The target is replication protein RepA from a Candidatus Aenigmatarchaeota archaeon, possibly a single domain of it. The site is a surface of strands and neighbouring loops, with an arginine-rich region beside a spread of acidic side chains.

Target sequence: MPETLEGFVSPRRLPSIGRRVSEIGKGDVRVRLLGTVIDRKDNVIVIDDGTGKINVTFEEPVNFDANRLVRVFGRAIPMEEGFEIQGEVIQDMKDLDLDLYRKVNELEKANV

Starting antibody Fv: VH: EVQLVESGGGLVQPGGSLRLSCAASEFTISNYYMSWVRQAPGKGLEWVSVIYRSGSTYYADSVKGRFTISRDNSKNTLYLQMNSLRAEDTGVYYCARIFSLRYLYWGQGTLVTVSS VL: DIQMTQSPSSLSASVGDRVTITCQASQDIYNFLNWYQQKPGKAPKLLIFDTDYLKTGVPSRFSASGSGTDFTFTISSLQPEDIATYYCHQNLYYRNTFGQGTRLEIK

Predicted starting complex, target first:
Amino acid sequence: MPETLEGFVSPRRLPSIGRRVSEIGKGDVRVRLLGTVIDRKDNVIVIDDGTGKINVTFEEPVNFDANRLVRVFGRAIPMEEGFEIQGEVIQDMKDLDLDLYRKVNELEKANV
Amino acid sequence: EVQLVESGGGLVQPGGSLRLSCAASEFTISNYYMSWVRQAPGKGLEWVSVIYRSGSTYYADSVKGRFTISRDNSKNTLYLQMNSLRAEDTGVYYCARIFSLRYLYWGQGTLVTVSS
Amino acid sequence: DIQMTQSPSSLSASVGDRVTITCQASQDIYNFLNWYQQKPGKAPKLLIFDTDYLKTGVPSRFSASGSGTDFTFTISSLQPEDIATYYCHQNLYYRNTFGQGTRLEIK
Repeated sequence: MPETLEGFVSPRRLPSIGRRVSEIGKGDVRVRLLGTVIDRKDNVIVIDDGTGKINVTFEEPVNFDANRLVRVFGRAIPMEEGFEIQGEVIQDMKDLDLDLYRKVNELEKANV
Repeated sequence: EVQLVESGGGLVQPGGSLRLSCAASEFTISNYYMSWVRQAPGKGLEWVSVIYRSGSTYYADSVKGRFTISRDNSKNTLYLQMNSLRAEDTGVYYCARIFSLRYLYWGQGTLVTVSS
Repeated sequence: DIQMTQSPSSLSASVGDRVTITCQASQDIYNFLNWYQQKPGKAPKLLIFDTDYLKTGVPSRFSASGSGTDFTFTISSLQPEDIATYYCHQNLYYRNTFGQGTRLEIK
């Protein structure tokens, strides 16, 4: 049992990969997405990040209505066309500077 | 509370057919991924089939081409059509609601016995 | 398919004993390993997911650890109600598979 510390490290976890909706591919297992909630019904939300729309299904209904900027961590599920996300974590990102966030992510990809 | 109730099990001869049902309550079945898992007498658990929220279906190799998973959203019911049954298909069949490929809610199971 | 091998196949222990069950995957499954409990005549029940996270409502005497291919499940102080068969389960992809099970009995 690992000790509980601030920022404790779990061994050999598959880290989430930052993706825009259009970038999700069949090799992805866990992803993180940033986008605006554009619809919600029961345990499903629809997120639009400007590159596409994607359904995110949660284990139980979530309390995030339309127009909320959220970040979602979850398992990418391949379908006949595109993907769906089984959302494990959702975060309210209401004060995020979206342009800065995107710029940081692009610089991280370029620096490998 | 989430409940899953299987029915339709019974004794059937090899080569026969059987249709299992799983009535869901307290949730809308089409919003979730649903699965069938079986357990031969005295043996372990074996995944059989899954239907995704989208309607896509997948099967274990041992049943592919013989079994069909489906749902009737107006009845909030999951089905497993089993054709060309074999002795090795004998077991308790559970329906389950899954999330992230984990089995969170299970029915109590229905027994299928394939014997002459 | 990913084969999951549990050890031991069965074991008998006294109330209060520490019980340990191991599970080995035929390939790296990272942390995609879960543990289920099945009491006699009942459906299985999820206890632990993603290697070491206890599902809500599961007693703290249950714990687990591991990574990659080698995983361990522990009951710190065995209780009479813990009589069951325990299964490890990989969910790395849709062809999910279970270990053969470990039958636990109380002496």

Binder residues carry H: for the heavy chain or L: for the light chain, and target residues have no prefix. Numbering is sequential along each chain. However plausible they look, all structures and binding effects here are computed, not measured. Each design makes one swap in the baseline, the best design so far.

## Design 1: H:R53

Does R to F at position H:53 strengthen predicted binding?

Result: No, predicted binding gets weaker, so the baseline stays. In CDR-H2, arginine forms a salt bridge with E84 and a hydrogen bond to T57. Phenylalanine rests against V44, N55, T57 and E84 but makes neither bond, suggesting that packing alone serves this polar patch less well.

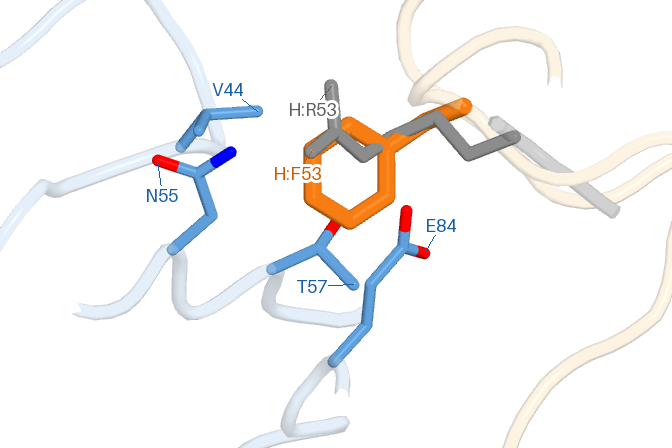
R (gray) to F (orange) at position H:53, with target residues V44, N55, T57 and E84 in blue. Each close-up shows one of several predicted models, with close polar atoms joined by dashes; the text counts only contacts that most of the models share.

## Design 2: H:F99

True or false: with F to Y at position H:99, predicted binding falls below the baseline's.

Result: True, it is predicted to bind far less well, and the swap is dropped. This CDR-H3 phenylalanine lies against F58, E59 and Q86. The tyrosine design cannot be placed reliably, so contacts offer no explanation, though the added hydroxyl may not fit.

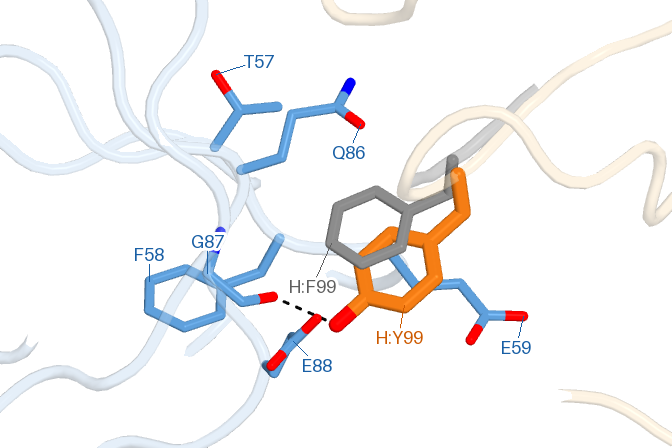
F to Y at position H:99, with target F58, E59, Q86 and G87.

## Design 3: H:F99

Is F to H at position H:99 expected to enhance or reduce affinity?

Result: It is expected to enhance affinity, and this becomes the baseline. Histidine keeps the packing with F58, E59 and Q86 and adds a hydrogen bond to the G87 backbone. Among other shifts, H:R102 gains a salt bridge with E88. A compact ring with polar nitrogens seems to suit this spot.

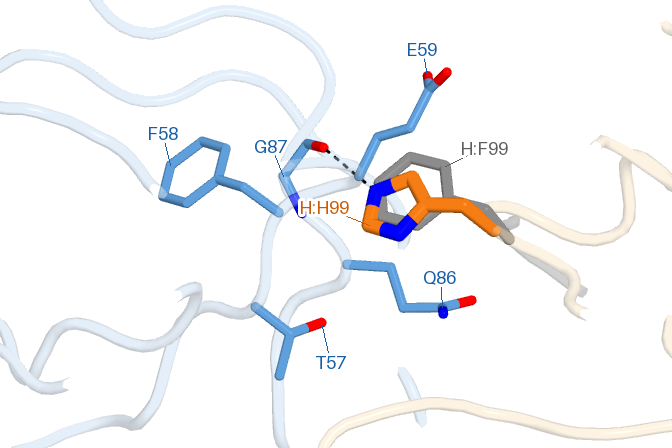
F to H at position H:99, with target F58, E59, Q86 and G87.

## Design 4: H:S100

Can I order S to G at position H:100 without expecting to lose binding?

Result: No, binding is predicted to drop, so serine stays. Glycine keeps the backbone hydrogen bond to Q86 and adds another to R75, but serine's hydrogen bond to E88 goes, as does the H:R102 salt bridge with E88. Losing hold of E88, or loosening CDR-H3, may be the cost.

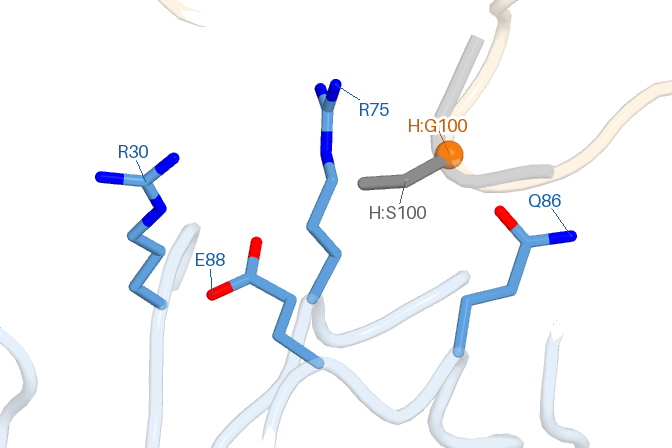
S to G at position H:100, with target R75, Q86 and E88.

## Design 5: H:L101

I'm considering L to F at position H:101. Is predicted binding better or worse than the baseline's?

Result: Better; modelled binding improves, and the swap is carried forward. Leucine in CDR-H3 contacts R75, while phenylalanine reaches I77 as well. The broader ring probably covers more of their nonpolar surface, although contacts elsewhere also shift.

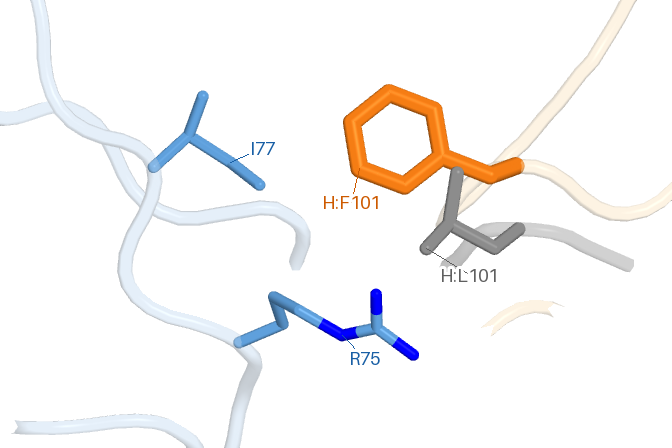
L to F at position H:101, with target R75 and I77.

## Design 6: L:D50

Does D to W at position L:50 strengthen predicted binding?

Result: No, predicted binding gets far weaker, and aspartate stays. In CDR-L2 it only grazes R13, whereas tryptophan presses against E88, and heavy-chain packing with V44, N55 and E84 is lost. The bulk may displace the binder, and the swap also removes a negative charge near target arginines.

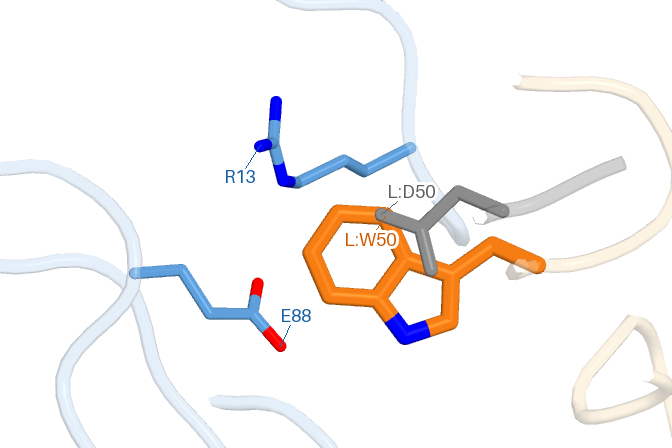
D to W at position L:50, with target R13 and E88.

## Design 7: L:Y93

True or false: with Y to G at position L:93, predicted binding falls below the baseline's.

Result: False; it is predicted to bind about as well, and the baseline is unchanged. Either residue in CDR-L3 merely brushes R75, so the ring appears to contribute little. New light-chain contacts with R30 bring no clear net gain.

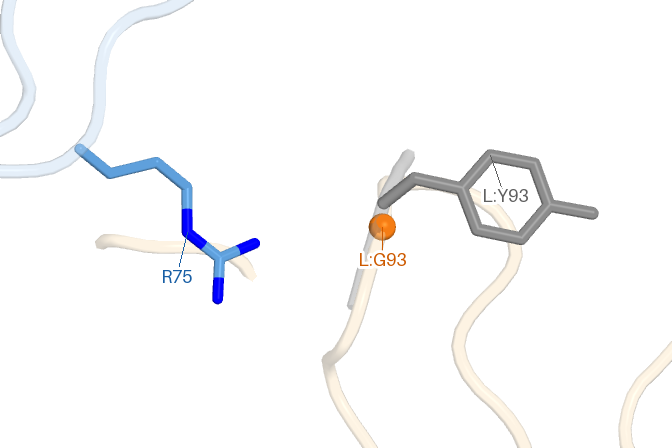
Y to G at position L:93, with target R75.

## Design 8: L:N31

Is N to W at position L:31 expected to enhance or reduce affinity?

Result: It is expected to reduce affinity and is set aside. This CDR-L1 asparagine sits against R13. Tryptophan instead contacts L14 and R30, which its neighbour L:F32 stops touching. It seems to compete for surface that is already well covered.

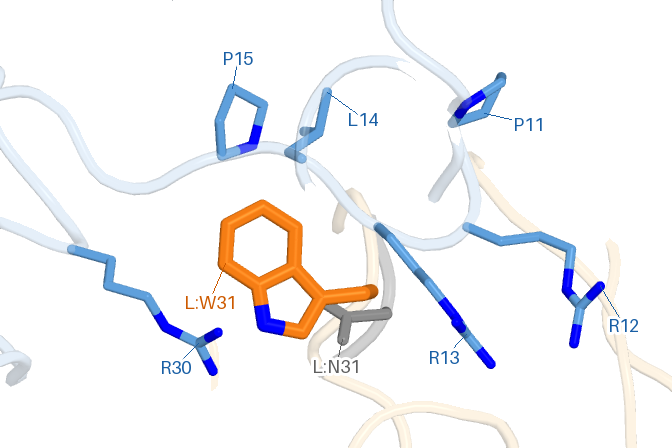
N to W at position L:31, with target R13, L14 and R30.

## Design 9: H:H99

Can I order H to V at position H:99 without expecting to lose binding?

Result: No, predicted binding drops sharply, so histidine stays. Valine still touches E59 and Q86, but loses the F58 contact and the hydrogen bonds to Q86 and the G87 backbone. It is probably too short and too nonpolar for this spot.

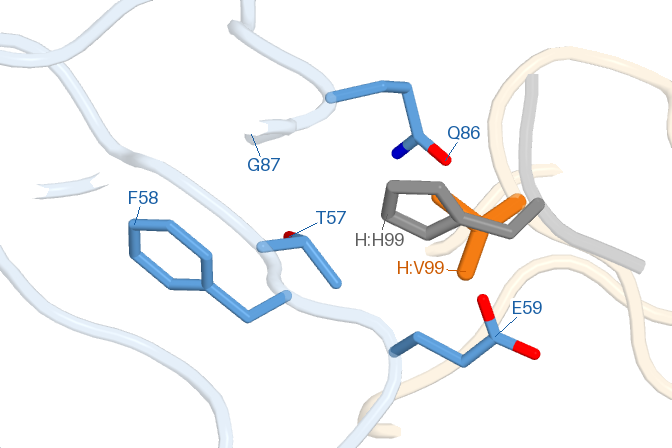
H to V at position H:99, with target F58, E59, Q86 and G87.

## Design 10: H:T28

I'm considering T to V at position H:28. Is predicted binding better or worse than the baseline's?

Result: Neither; the prediction is about the same, and threonine is retained. These similarly shaped side chains in CDR-H1 both scarcely reach D42, which suggests the hydroxyl matters little at this edge.

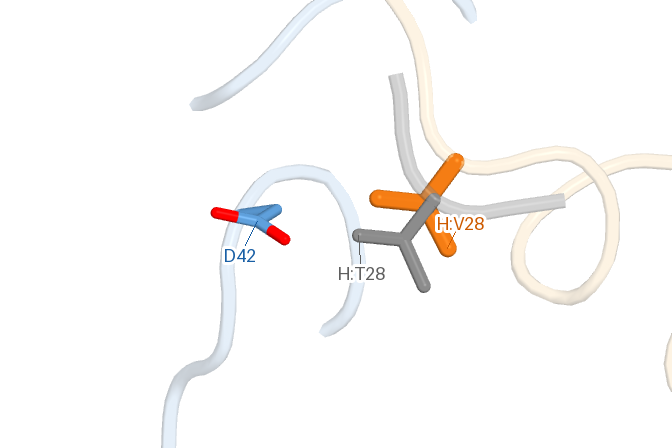
T to V at position H:28, with target D42.

## Design 11: H:Y32

Does Y to L at position H:32 strengthen predicted binding?

Result: No, computed binding weakens, so tyrosine stays. Its ring in CDR-H1 leans on N43, which leucine hardly reaches. Despite gains elsewhere, the losses include the H:N31 backbone bond to N43 and the H:R97 salt bridge with E60. The ring may help seat the surrounding loops.

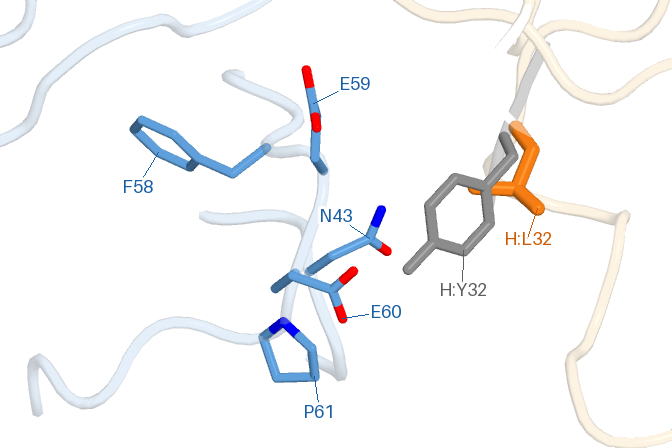
Y to L at position H:32, with target N43, E59 and E60.

## Design 12: L:N31

True or false: with N to D at position L:31, predicted binding falls below the baseline's.

Result: False; it is predicted to bind better and becomes the baseline. Aspartate keeps the R13 packing and adds salt bridges with R13 and R30, plus a hydrogen bond to the L14 backbone. L:D50 also pairs with R30, and H:S100 and H:R102 bond with E88. A negative charge without added bulk plausibly complements the arginines.

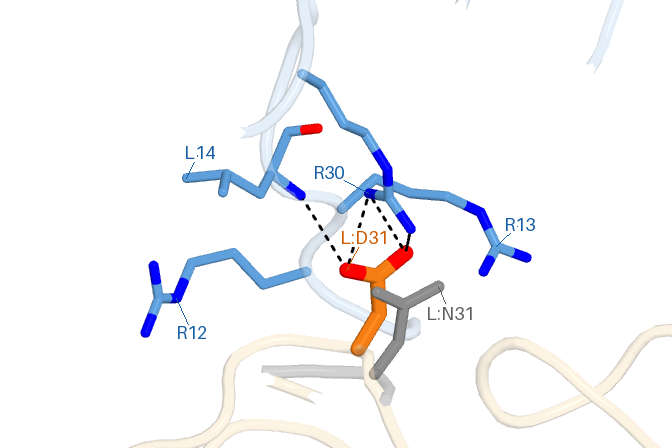
N to D at position L:31, with target R13, L14 and R30.

## Design 13: H:Y33

Is Y to N at position H:33 expected to enhance or reduce affinity?

Result: It is expected to reduce affinity, and the baseline stands. This CDR-H1 tyrosine lies across I77, E84 and Q86 and hydrogen-bonds to E84. Asparagine only skims E84 and Q86, so its polarity apparently cannot make up for its shorter reach.

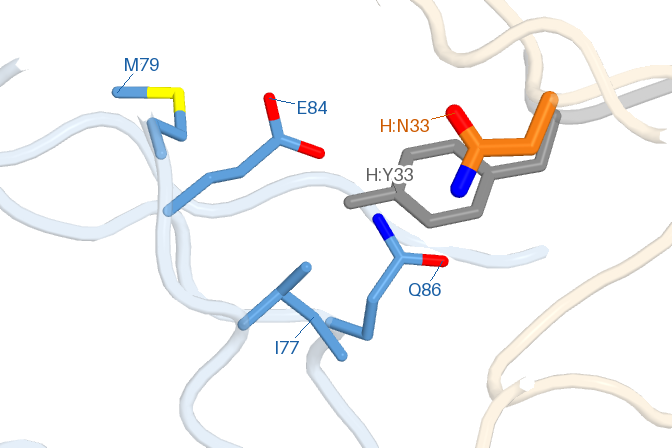
Y to N at position H:33, with target I77, E84 and Q86.

## Design 14: H:Y33

Can I order Y to L at position H:33 without expecting to lose binding?

Result: No, binding is expected to drop, and the swap is discarded. Leucine loses I77 and makes only glancing contact with E84 and Q86, while H:R53 comes away from V44 and N55. Hydrophobicity alone seems insufficient here.

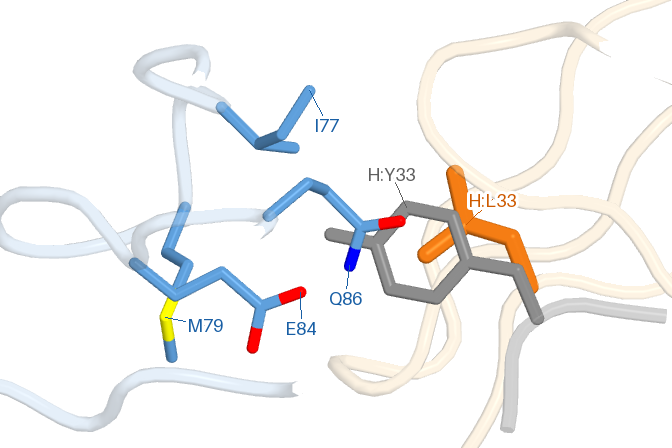
Y to L at position H:33, with target I77, E84 and Q86.

## Design 15: H:Y33

I'm considering Y to F at position H:33. Is predicted binding better or worse than the baseline's?

Result: Neither; modelled binding holds about steady, and tyrosine remains. Phenylalanine gives up the hydrogen bond to E84 but preserves the packing with I77, E84 and Q86. Set beside asparagine and leucine, this suggests the ring matters more than the hydroxyl.

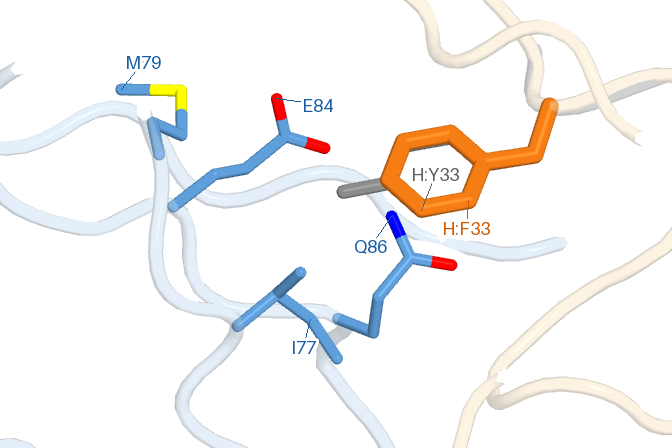
Y to F at position H:33, with target I77, E84 and Q86.

## The final design

The best design carries F to H at position H:99, L to F at position H:101 and N to D at position L:31. It is predicted to bind far better than the start, with a confidently modelled interface.

Final sequence: VH: EVQLVESGGGLVQPGGSLRLSCAASEFTISNYYMSWVRQAPGKGLEWVSVIYRSGSTYYADSVKGRFTISRDNSKNTLYLQMNSLRAEDTGVYYCARIHSFRYLYWGQGTLVTVSS VL: DIQMTQSPSSLSASVGDRVTITCQASQDIYDFLNWYQQKPGKAPKLLIFDTDYLKTGVPSRFSASGSGTDFTFTISSLQPEDIATYYCHQNLYYRNTFGQGTRLEIK

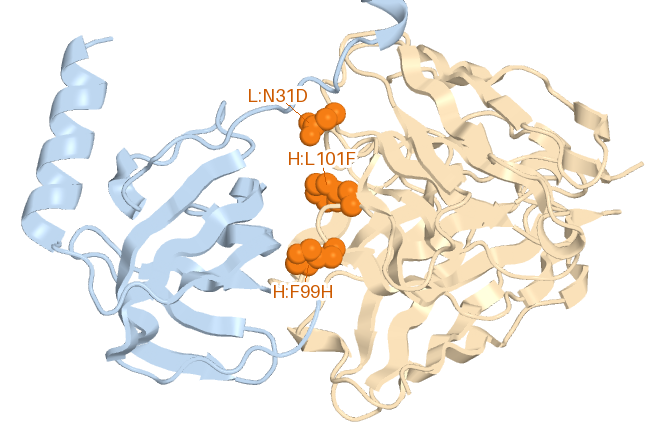
The final complex, with the target pale blue, the binder pale orange and the swapped side chains as orange spheres.

## What this target wants

On the heavy chain, the predictions favor a compact, hydrogen-bonding ring at H:99, where histidine meets F58, E59, Q86 and G87. They favor aromatic rings at H:33 and H:101 around I77, and tyrosine at H:32 against N43. Near the acidic E84 and E88, they prefer arginine at H:53 and serine at H:100.

On the light chain, they favor small acidic side chains at L:31 and L:50, facing R13 and R30, with L:F32 left room to pack. The peripheral positions H:28 and L:93 tolerate the swaps tried.

The predictions argue most strongly against tyrosine or valine at H:99 and tryptophan at L:50. They also disfavor tryptophan at L:31, phenylalanine at H:53, glycine at H:100, and smaller nonaromatic replacements for the rings at H:32 and H:33.